Interviewer: What stands out at this site on the target, a bacterial PqqD family protein?

Designer: A methionine on an exposed strand, which offers a binder both its backbone and its side chain. All the structures and outcomes we discuss are computed, and none is measured.

Interviewer: The target sequence is: MLSINEKINYEDKGEFLVISLNEDGFMLEDKTSIFIFHRIEAKKFKNIDEAVSRLSKEFDTDNQNMYIVREQIKAFIEELLKYDVVVMRQ

The starting design, a minibinder of 94 residues, is: NKAKKKIKKKISKEDLKEFRKLLKEFKKLGAVLLYFYKKGGIDVAGVYINFPELSEEKIKKGKELIKRMKKILKKIKNVTLEEFYAFYELISEN

Modelled complex:
Amino acid sequence: MLSINEKINYEDKGEFLVISLNEDGFMLEDKTSIFIFHRIEAKKFKNIDEAVSRLSKEFDTDNQNMYIVREQIKAFIEELLKYDVVVMRQ
Amino acid sequence: NKAKKKIKKKISKEDLKEFRKLLKEFKKLGAVLLYFYKKGGIDVAGVYINFPELSEEKIKKGKELIKRMKKILKKIKNVTLEEFYAFYELISEN
Repeated sequence: MLSINEKINYEDKGEFLVISLNEDGFMLEDKTSIFIFHRIEAKKFKNIDEAVSRLSKEFDTDNQNMYIVREQIKAFIEELLKYDVVVMRQ
Repeated sequence: NKAKKKIKKKISKEDLKEFRKLLKEFKKLGAVLLYFYKKGGIDVAGVYINFPELSEEKIKKGKELIKRMKKILKKIKNVTLEEFYAFYELISEN
């Protein structure tokens, strides 16, 4: 299951989200990144592929651009995994 | 504040000016940055998900700008978490 790390603390300031995890810090400065963060917090996804598939449908874009949208959502989630903001369980 | 003065001393005026220039160019692409603080260092990554005109050329340009920003950030050592938050404020002002 792909989910938000239970050990993080965060503060949503509207225009940006401040996250802390132990001695590490993190900032999301745009509404889309904040939206994706909250979506992962609210819903557990089976894996990265399911998360990308479901989240990409939230964006109103042409089929030609959907590949780019999916790749960018995947890259964003992979960055969150790299810094332990998001975790894979099981 | 004290954290802002401290981080200002850890980056040269030339590097701060260059970082702000690179950041402005990056944001003109319609992309956004993720800012990271870990083990006394600052890092960044690009997010390219809010722009209906995301061409491969724009993504390639964005990755180049990120690489140049990372080179500047690697010079900043022994940053505290408070200084990291002050750094974000510093680069957002001008």

How do they meet?

Designer: The binder's first strand pairs with that methionine, target Met27, and with Gly25. Its fourth helix covers the target's sheet, and its second strand meets the target helix carrying Gln72 and Phe76. Each candidate is compared with the reference, meaning the best design so far.

Interviewer: Binder Asn50 sits in a loop without any lasting target contact. Is binding impaired by N50Y?

Designer: No, it's predicted to be preserved. The tyrosine rests against target Thr32, but that apparently adds little, and the start remains the reference.

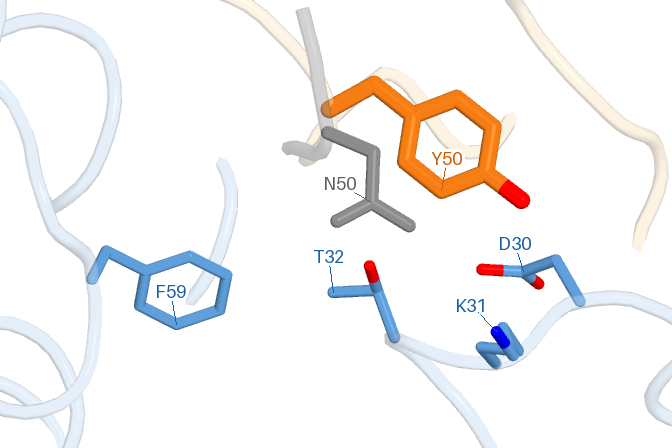
N50Y near target Thr32 and Phe59, with the old side chain gray, the new one orange and target residues blue. Only one of the repeated predictions is pictured each time, with dashes for its possible hydrogen bonds; some don't hold up in repeat predictions, and the text doesn't count them.

Interviewer: In the binder, first-strand Lys38 forms a salt bridge with target Asp24 and touches Tyr83, while fourth-helix Tyr85 lies on target Val18 and Met27. Does K38P/Y85F improve or worsen binding?

Designer: It worsens predicted binding. No reliable bound arrangement emerges, and this pair alone can't tell us which replacement is responsible.

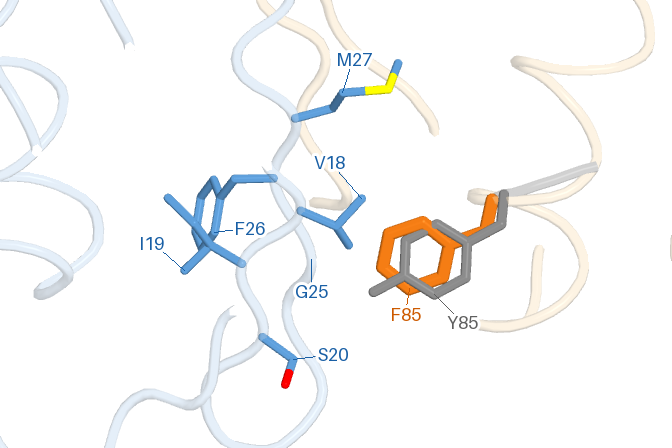
Y85F beside target Val18, Ile19 and Met27.

Interviewer: How would you describe the impact of K38P alone, which removes that bridge to target Asp24?

Designer: Negative, most likely, and again the binder's placement is uncertain. Proline lacks both the positive charge and a backbone NH, so it may disturb the strand as well as losing the bridge.

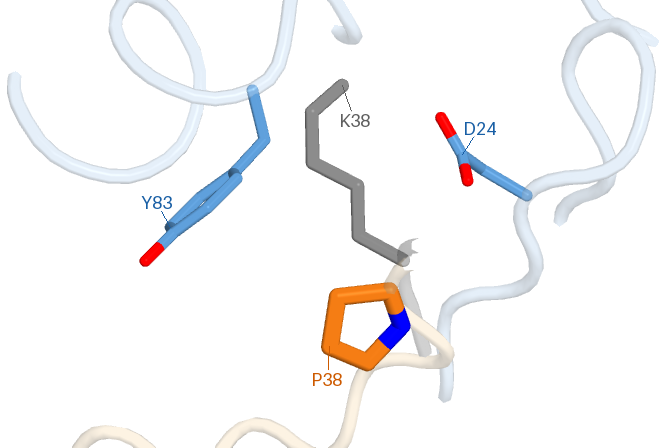
K38P beside target Asp24 and Tyr83.

Interviewer: Binder Pro52, in a loop, only grazes target Asn65. Does P52Y improve on the reference?

Designer: No, predicted binding is on a par. The tyrosine meets target Asp60 and Thr61, hydrogen bonding to the former's backbone, but binder Ile49 leaves target Gln72. Gain and loss may cancel.

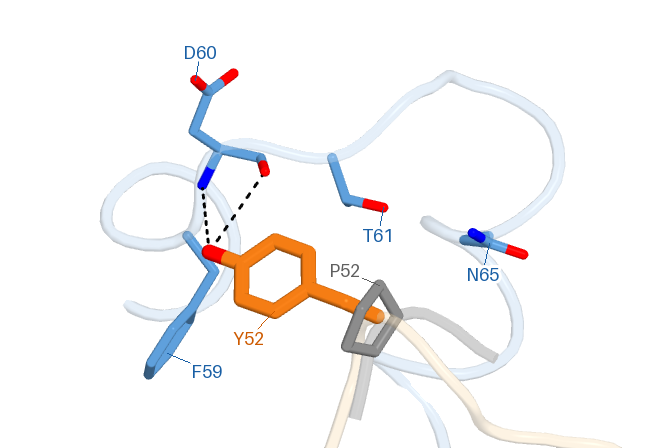
P52Y near target Asp60, Thr61 and Asn65.

Interviewer: Ala45 on the binder's second strand scarcely reaches target Glu79. Any benefit from A45H?

Designer: No predicted benefit, no harm. Histidine hydrogen bonds to target Glu79 and Tyr83, though such bonds may merely replace ones made with water.

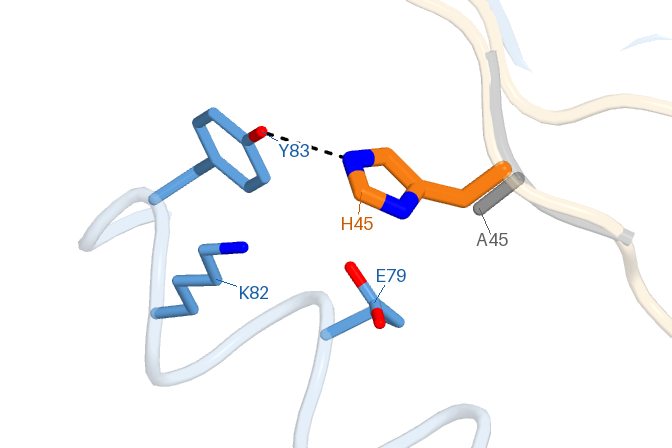
A45H beside target Glu79, Lys82 and Tyr83.

Interviewer: K38Y/K39N replaces the binder's bridging lysine and its loop neighbour, which just brushes target Asp24. Would dropping this candidate mean missing a better binder?

Designer: No, drop it; predicted binding declines, with no dependable model of the complex. Every candidate lacking Lys38 has suffered, suggesting its charge matters, although K39N could contribute here.

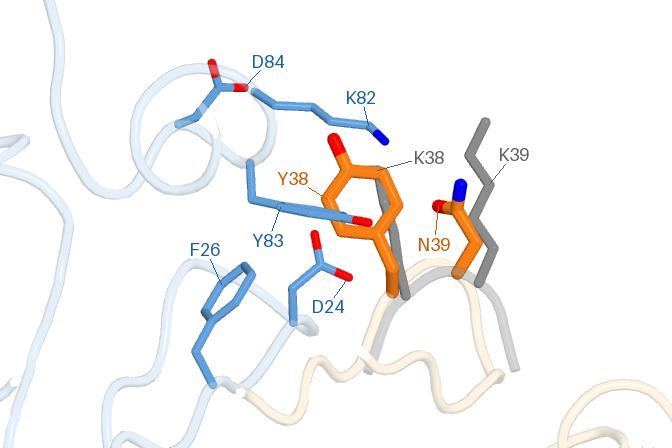
K38Y/K39N near target Asp24, Phe26 and Tyr83.

Interviewer: Binder Tyr48, on the second strand, leans on target Gln72 and bonds to it through its backbone. Leu81, on the binder's fourth helix, skims target Asp24 and Gly25. Is binding impaired by Y48I/L81K?

Designer: Not at all; it's predicted to be enhanced, and this becomes the reference. Ile48 keeps the backbone bond. Lys81 hydrogen bonds to target Ser20 and the backbone of Asn22 and Asp24, and lies against Glu23. An amine plausibly suits that acidic turn, but neither replacement is tested alone.

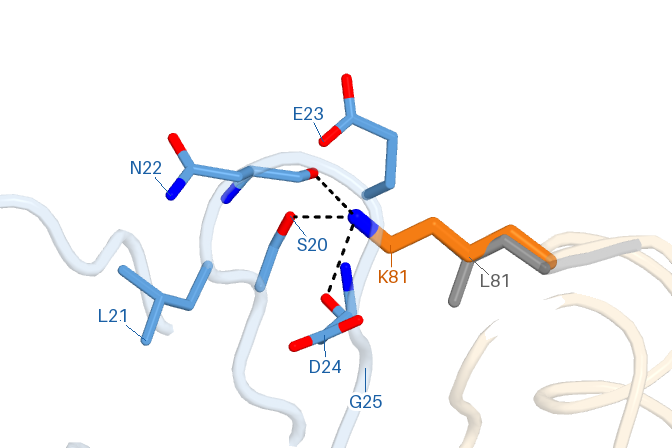
L81K beside target Ser20, Asn22, Glu23 and Asp24.

Interviewer: The binder's first-strand Leu33 touches target Glu29, and its third-helix Ile59 touches target Gln72. Does L33Y/I59Y improve or worsen binding?

Designer: Worsens it, by prediction. Both tyrosines keep those partners, and Tyr33 adds a hydrogen bond, but binder Lys38 loses its salt bridge. The larger rings may shift the fit.

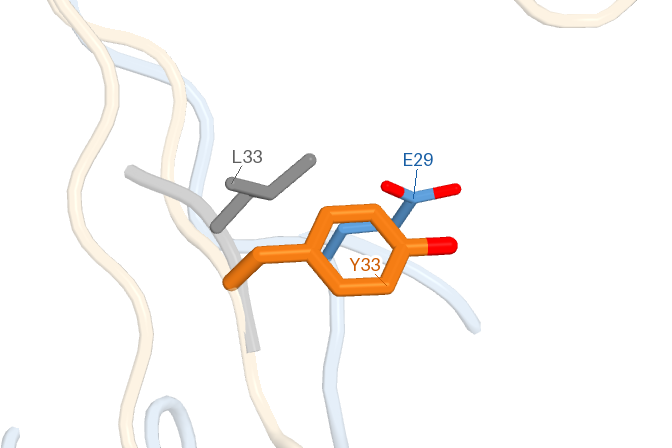
L33Y beside target Glu29.

Interviewer: Phe36 on the binder's first strand sits against target Phe26 and Tyr83. What is the impact of F36I?

Designer: Positive, most likely, and the predicted gain is large, so it joins the reference. Isoleucine keeps both partners, while binder Leu34 reaches target Leu80 and binder Val32 leaves target Asp30. A smaller, beta-branched residue suits a strand and may let it settle closer to the target's rings.

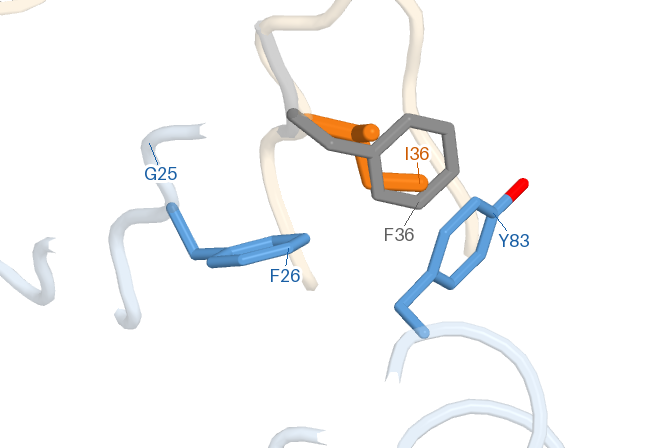
F36I beside target Phe26 and Tyr83.

Interviewer: Binder Phe84, on the fourth helix, covers target Gly25, Phe26 and Met27. Does the F84Y version bind better than the reference?

Designer: No, predicted binding declines. Tyrosine hardly engages those residues, and binder Lys81 fits less closely against target Ser20. There may be no room for the hydroxyl.

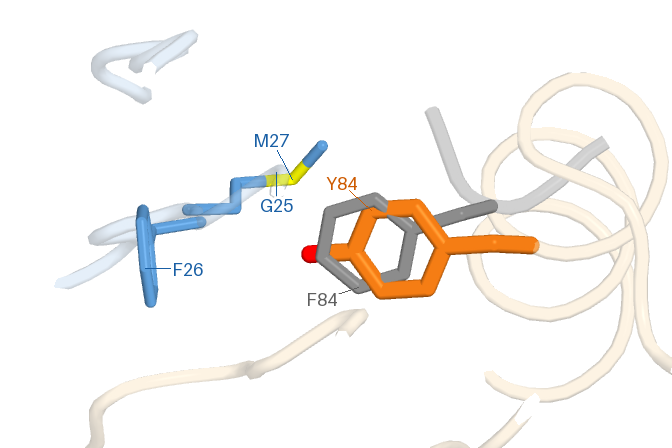
F84Y near target Gly25, Phe26 and Met27.

Interviewer: In the binder's loop, Glu53 grazes target Gln64, and Leu54 rests on target Ile68 and Val69. Any benefit from E53I/L54I?

Designer: Neither benefit nor harm is predicted. Ile53 stays marginal, and Ile54 retains only target Ile68, so this edge seems to tolerate some reshaping.

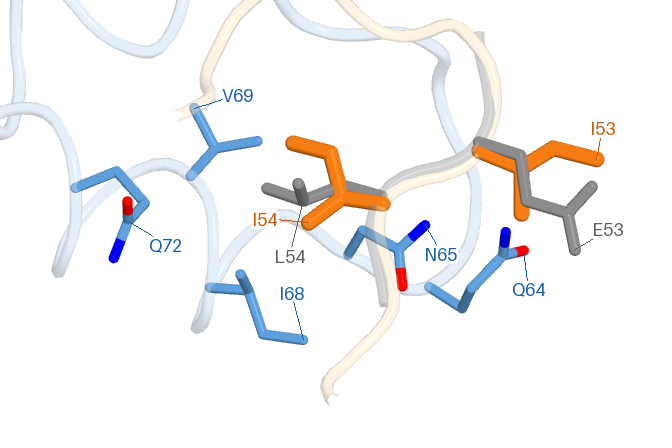
E53I/L54I near target Gln64, Ile68 and Val69.

Interviewer: Binder Tyr37, on the first strand, lies over target Asp24 and Gly25 and pairs with the glycine's backbone. I'm tempted to drop Y37S. Would I miss a better binder?

Designer: No, drop it; predicted binding falls sharply. Serine holds no persistent contact, even through its backbone, and binder Tyr35 loses its packing against target Met27. The ring probably helps keep the paired strands together.

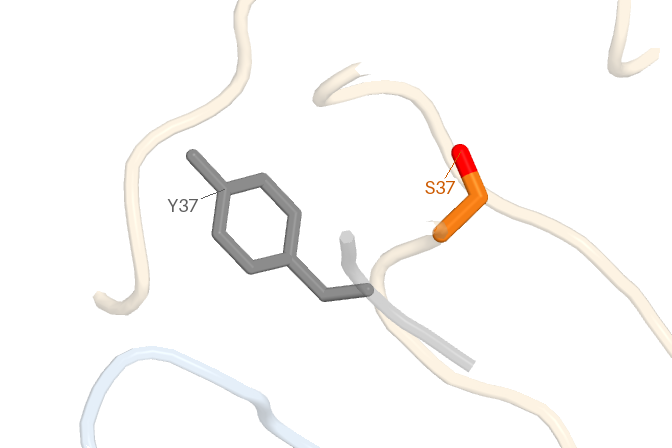
Y37S, with the old binder laid onto the new pose and no target residue close enough to draw.

Interviewer: Val32 on the binder's first strand now nestles against target Thr32, Ser33 and Phe76. Is binding impaired by V32F?

Designer: No, it's preserved in the prediction. The ring lies on target Glu29 and Asp30 instead. Binder Leu34 loses hydrophobic contacts, perhaps offset by a new bond from the backbone of binder Leu33 to target Glu29. Valine stays.

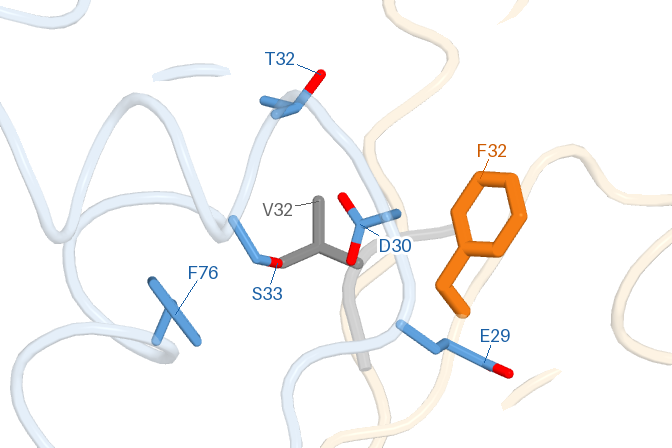
V32F near target Glu29, Asp30, Thr32 and Phe76.

Interviewer: That first-strand Leu34 touches target Phe26, Leu28 and Leu80, while the binder's fourth-helix Tyr88 covers target Phe16, Met27 and Glu29. Does L34E/Y88N improve or worsen binding?

Designer: It's predicted to worsen it. Glu34 keeps only target Leu28 and sits near the like charge of target Glu79, while Asn88 no longer reaches target Phe16. Either could be costly.

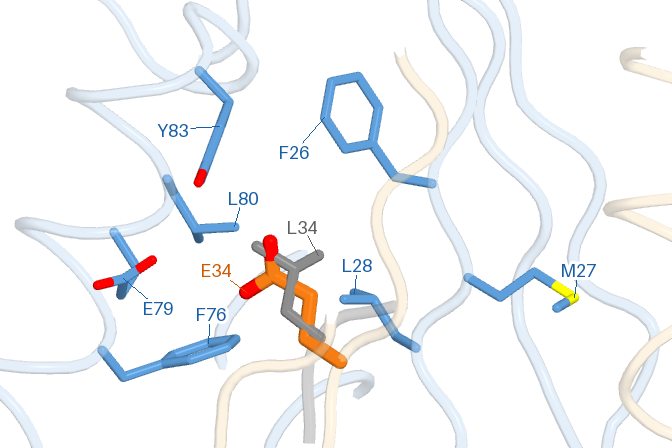
L34E among target Phe26, Leu28, Glu79 and Leu80.

Interviewer: How would you describe the impact of L34S alone, facing that same hydrophobic patch?

Designer: Strongly negative, the prediction says. Serine only skims target Met27 and Leu28. Since an uncharged replacement also suffers, the position probably needs nonpolar bulk, beyond simply avoiding repulsion.

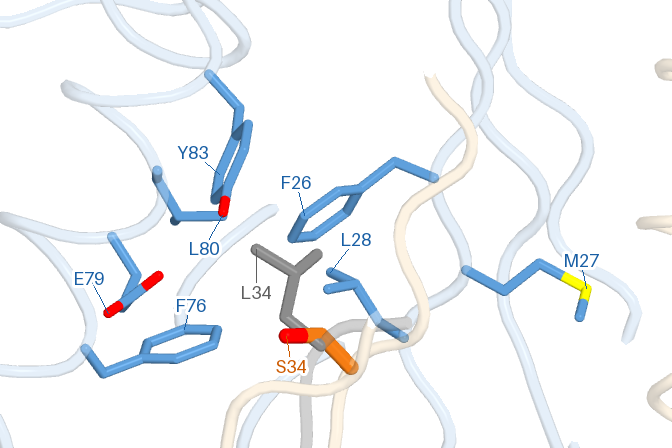
L34S among target Phe26, Met27, Leu28 and Leu80.

Interviewer: Binder Phe51, in the loop, bonds to target Gln64 through its backbone. Does F51S improve on the reference?

Designer: Yes, predicted binding improves, and we carry it forward. Serine keeps that bond, the backbone of binder Leu54 also bonds to Gln64, and binder Glu56 meets target Ile68. A small polar residue may let the loop settle where the ring offered no packing against the target.

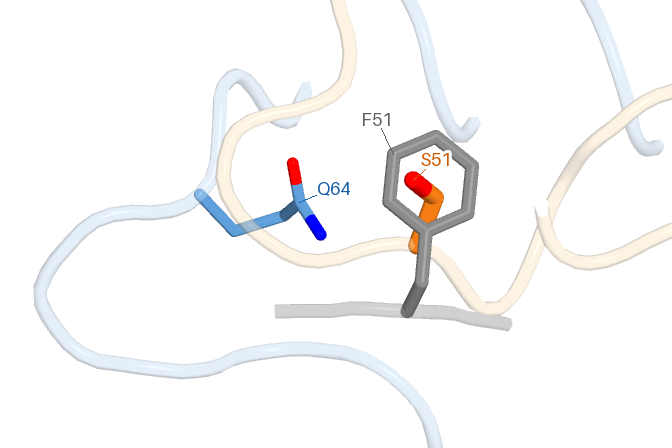
F51S beside target Gln64.

Interviewer: Besides that bond, binder Leu54 touches target Ile68 and Val69, and the backbone of binder Ile48 holds target Gln72. Any benefit from I48Y/L54T?

Designer: None; it's a predicted liability. Tyr48 touches Gln72 without the hydrogen bond, and Thr54 keeps only Ile68. The lost backbone bonds may be the cause, but I can't divide the blame between the replacements.

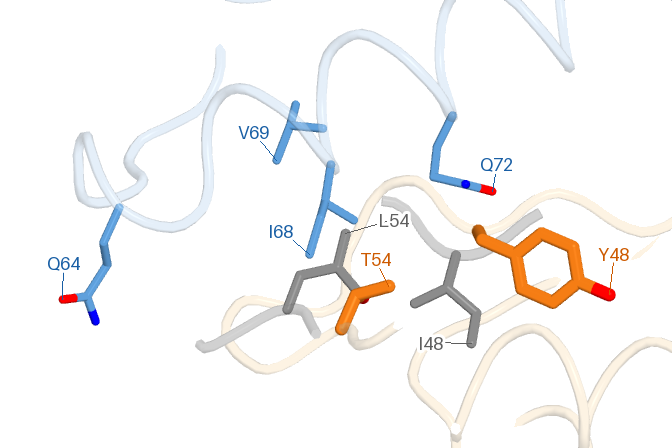
I48Y/L54T near target Gln64, Ile68, Val69 and Gln72.

Interviewer: Binder Ser55, in the loop, makes only glancing contact with target Ile68. Would skipping S55G mean missing a better binder?

Designer: No, it's expected to bind about the same, so the reference stands. Glycine is equally peripheral. Binder Leu54 and Glu56 lose their recently gained contacts, which suggests those alone don't explain the effect of F51S.

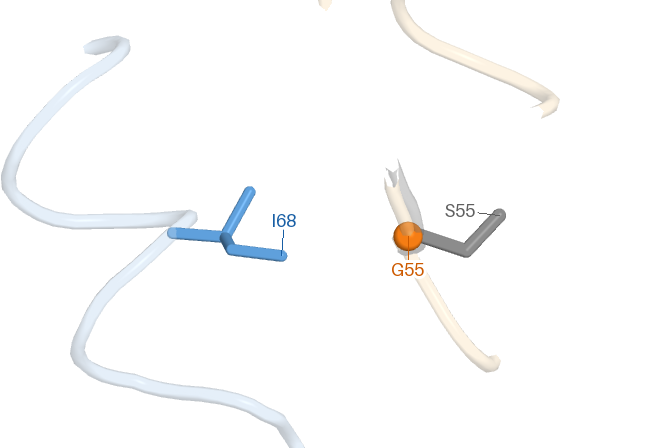
S55G beside target Ile68.

Interviewer: Back to binder Val32, against target Thr32, Ser33 and Phe76. Is binding impaired by V32Y?

Designer: Yes, impaired, as modelled. The ring moves to target Glu29 and Asp30, binder Leu33 switches its backbone bond from Asp30 to Glu29, and binder Leu34 loses target Phe26 and Glu79. Phenylalanine moves similarly without penalty, so the hydroxyl or the changed reference may matter; the contacts don't settle it.

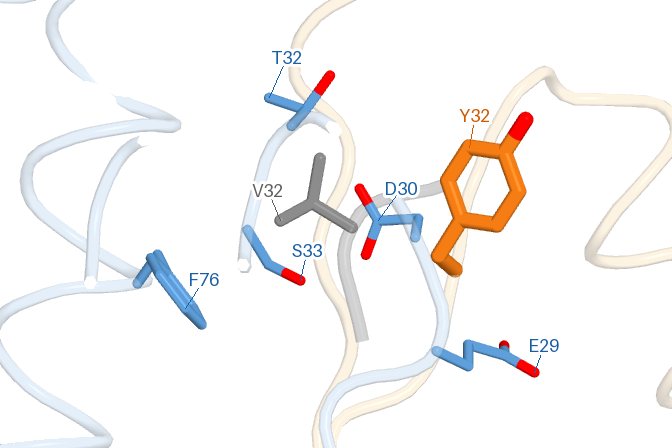
V32Y near target Glu29, Asp30, Thr32 and Phe76.

Interviewer: Which candidate ranks highest overall?

Designer: The one carrying F36I/Y48I/F51S/L81K, predicted to bind far better than the start, with a confidently modelled interface. Its sequence is: NKAKKKIKKKISKEDLKEFRKLLKEFKKLGAVLLYIYKKGGIDVAGVIINSPELSEEKIKKGKELIKRMKKILKKIKNVTKEEFYAFYELISEN

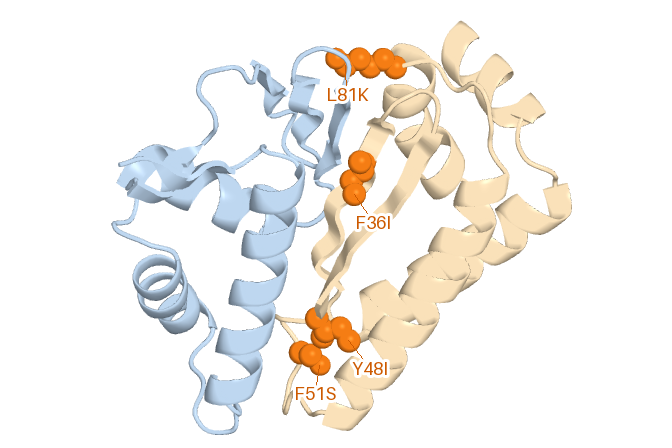
The final complex, with the target pale blue, the binder pale orange and side chains that differ from the start as orange spheres.

Interviewer: So what does this target want from a binder?

Designer: The predictions favor a strand whose Tyr35 and Tyr37 pair with the backbone of target Met27 and Gly25. Along it, they favor Leu34 against target Phe26, Leu28 and Leu80, compact Ile36 by target Phe26 and Tyr83, and positive Lys38 opposite target Asp24.

On the binder's fourth helix, they favor Phe84 over the target's strand. Lys81 at the acidic turn is supported together with Ile48, whose backbone holds target Gln72. In the binder's loop they prefer small Ser51, with hydrophobic Leu54 retained against target Ile68 and Val69.

They argue against serine at binder positions 34 or 37, proline at 38, and tyrosine at 32 or 84, and they show no reward for the extra contacts of larger residues at 45, 50 or 52.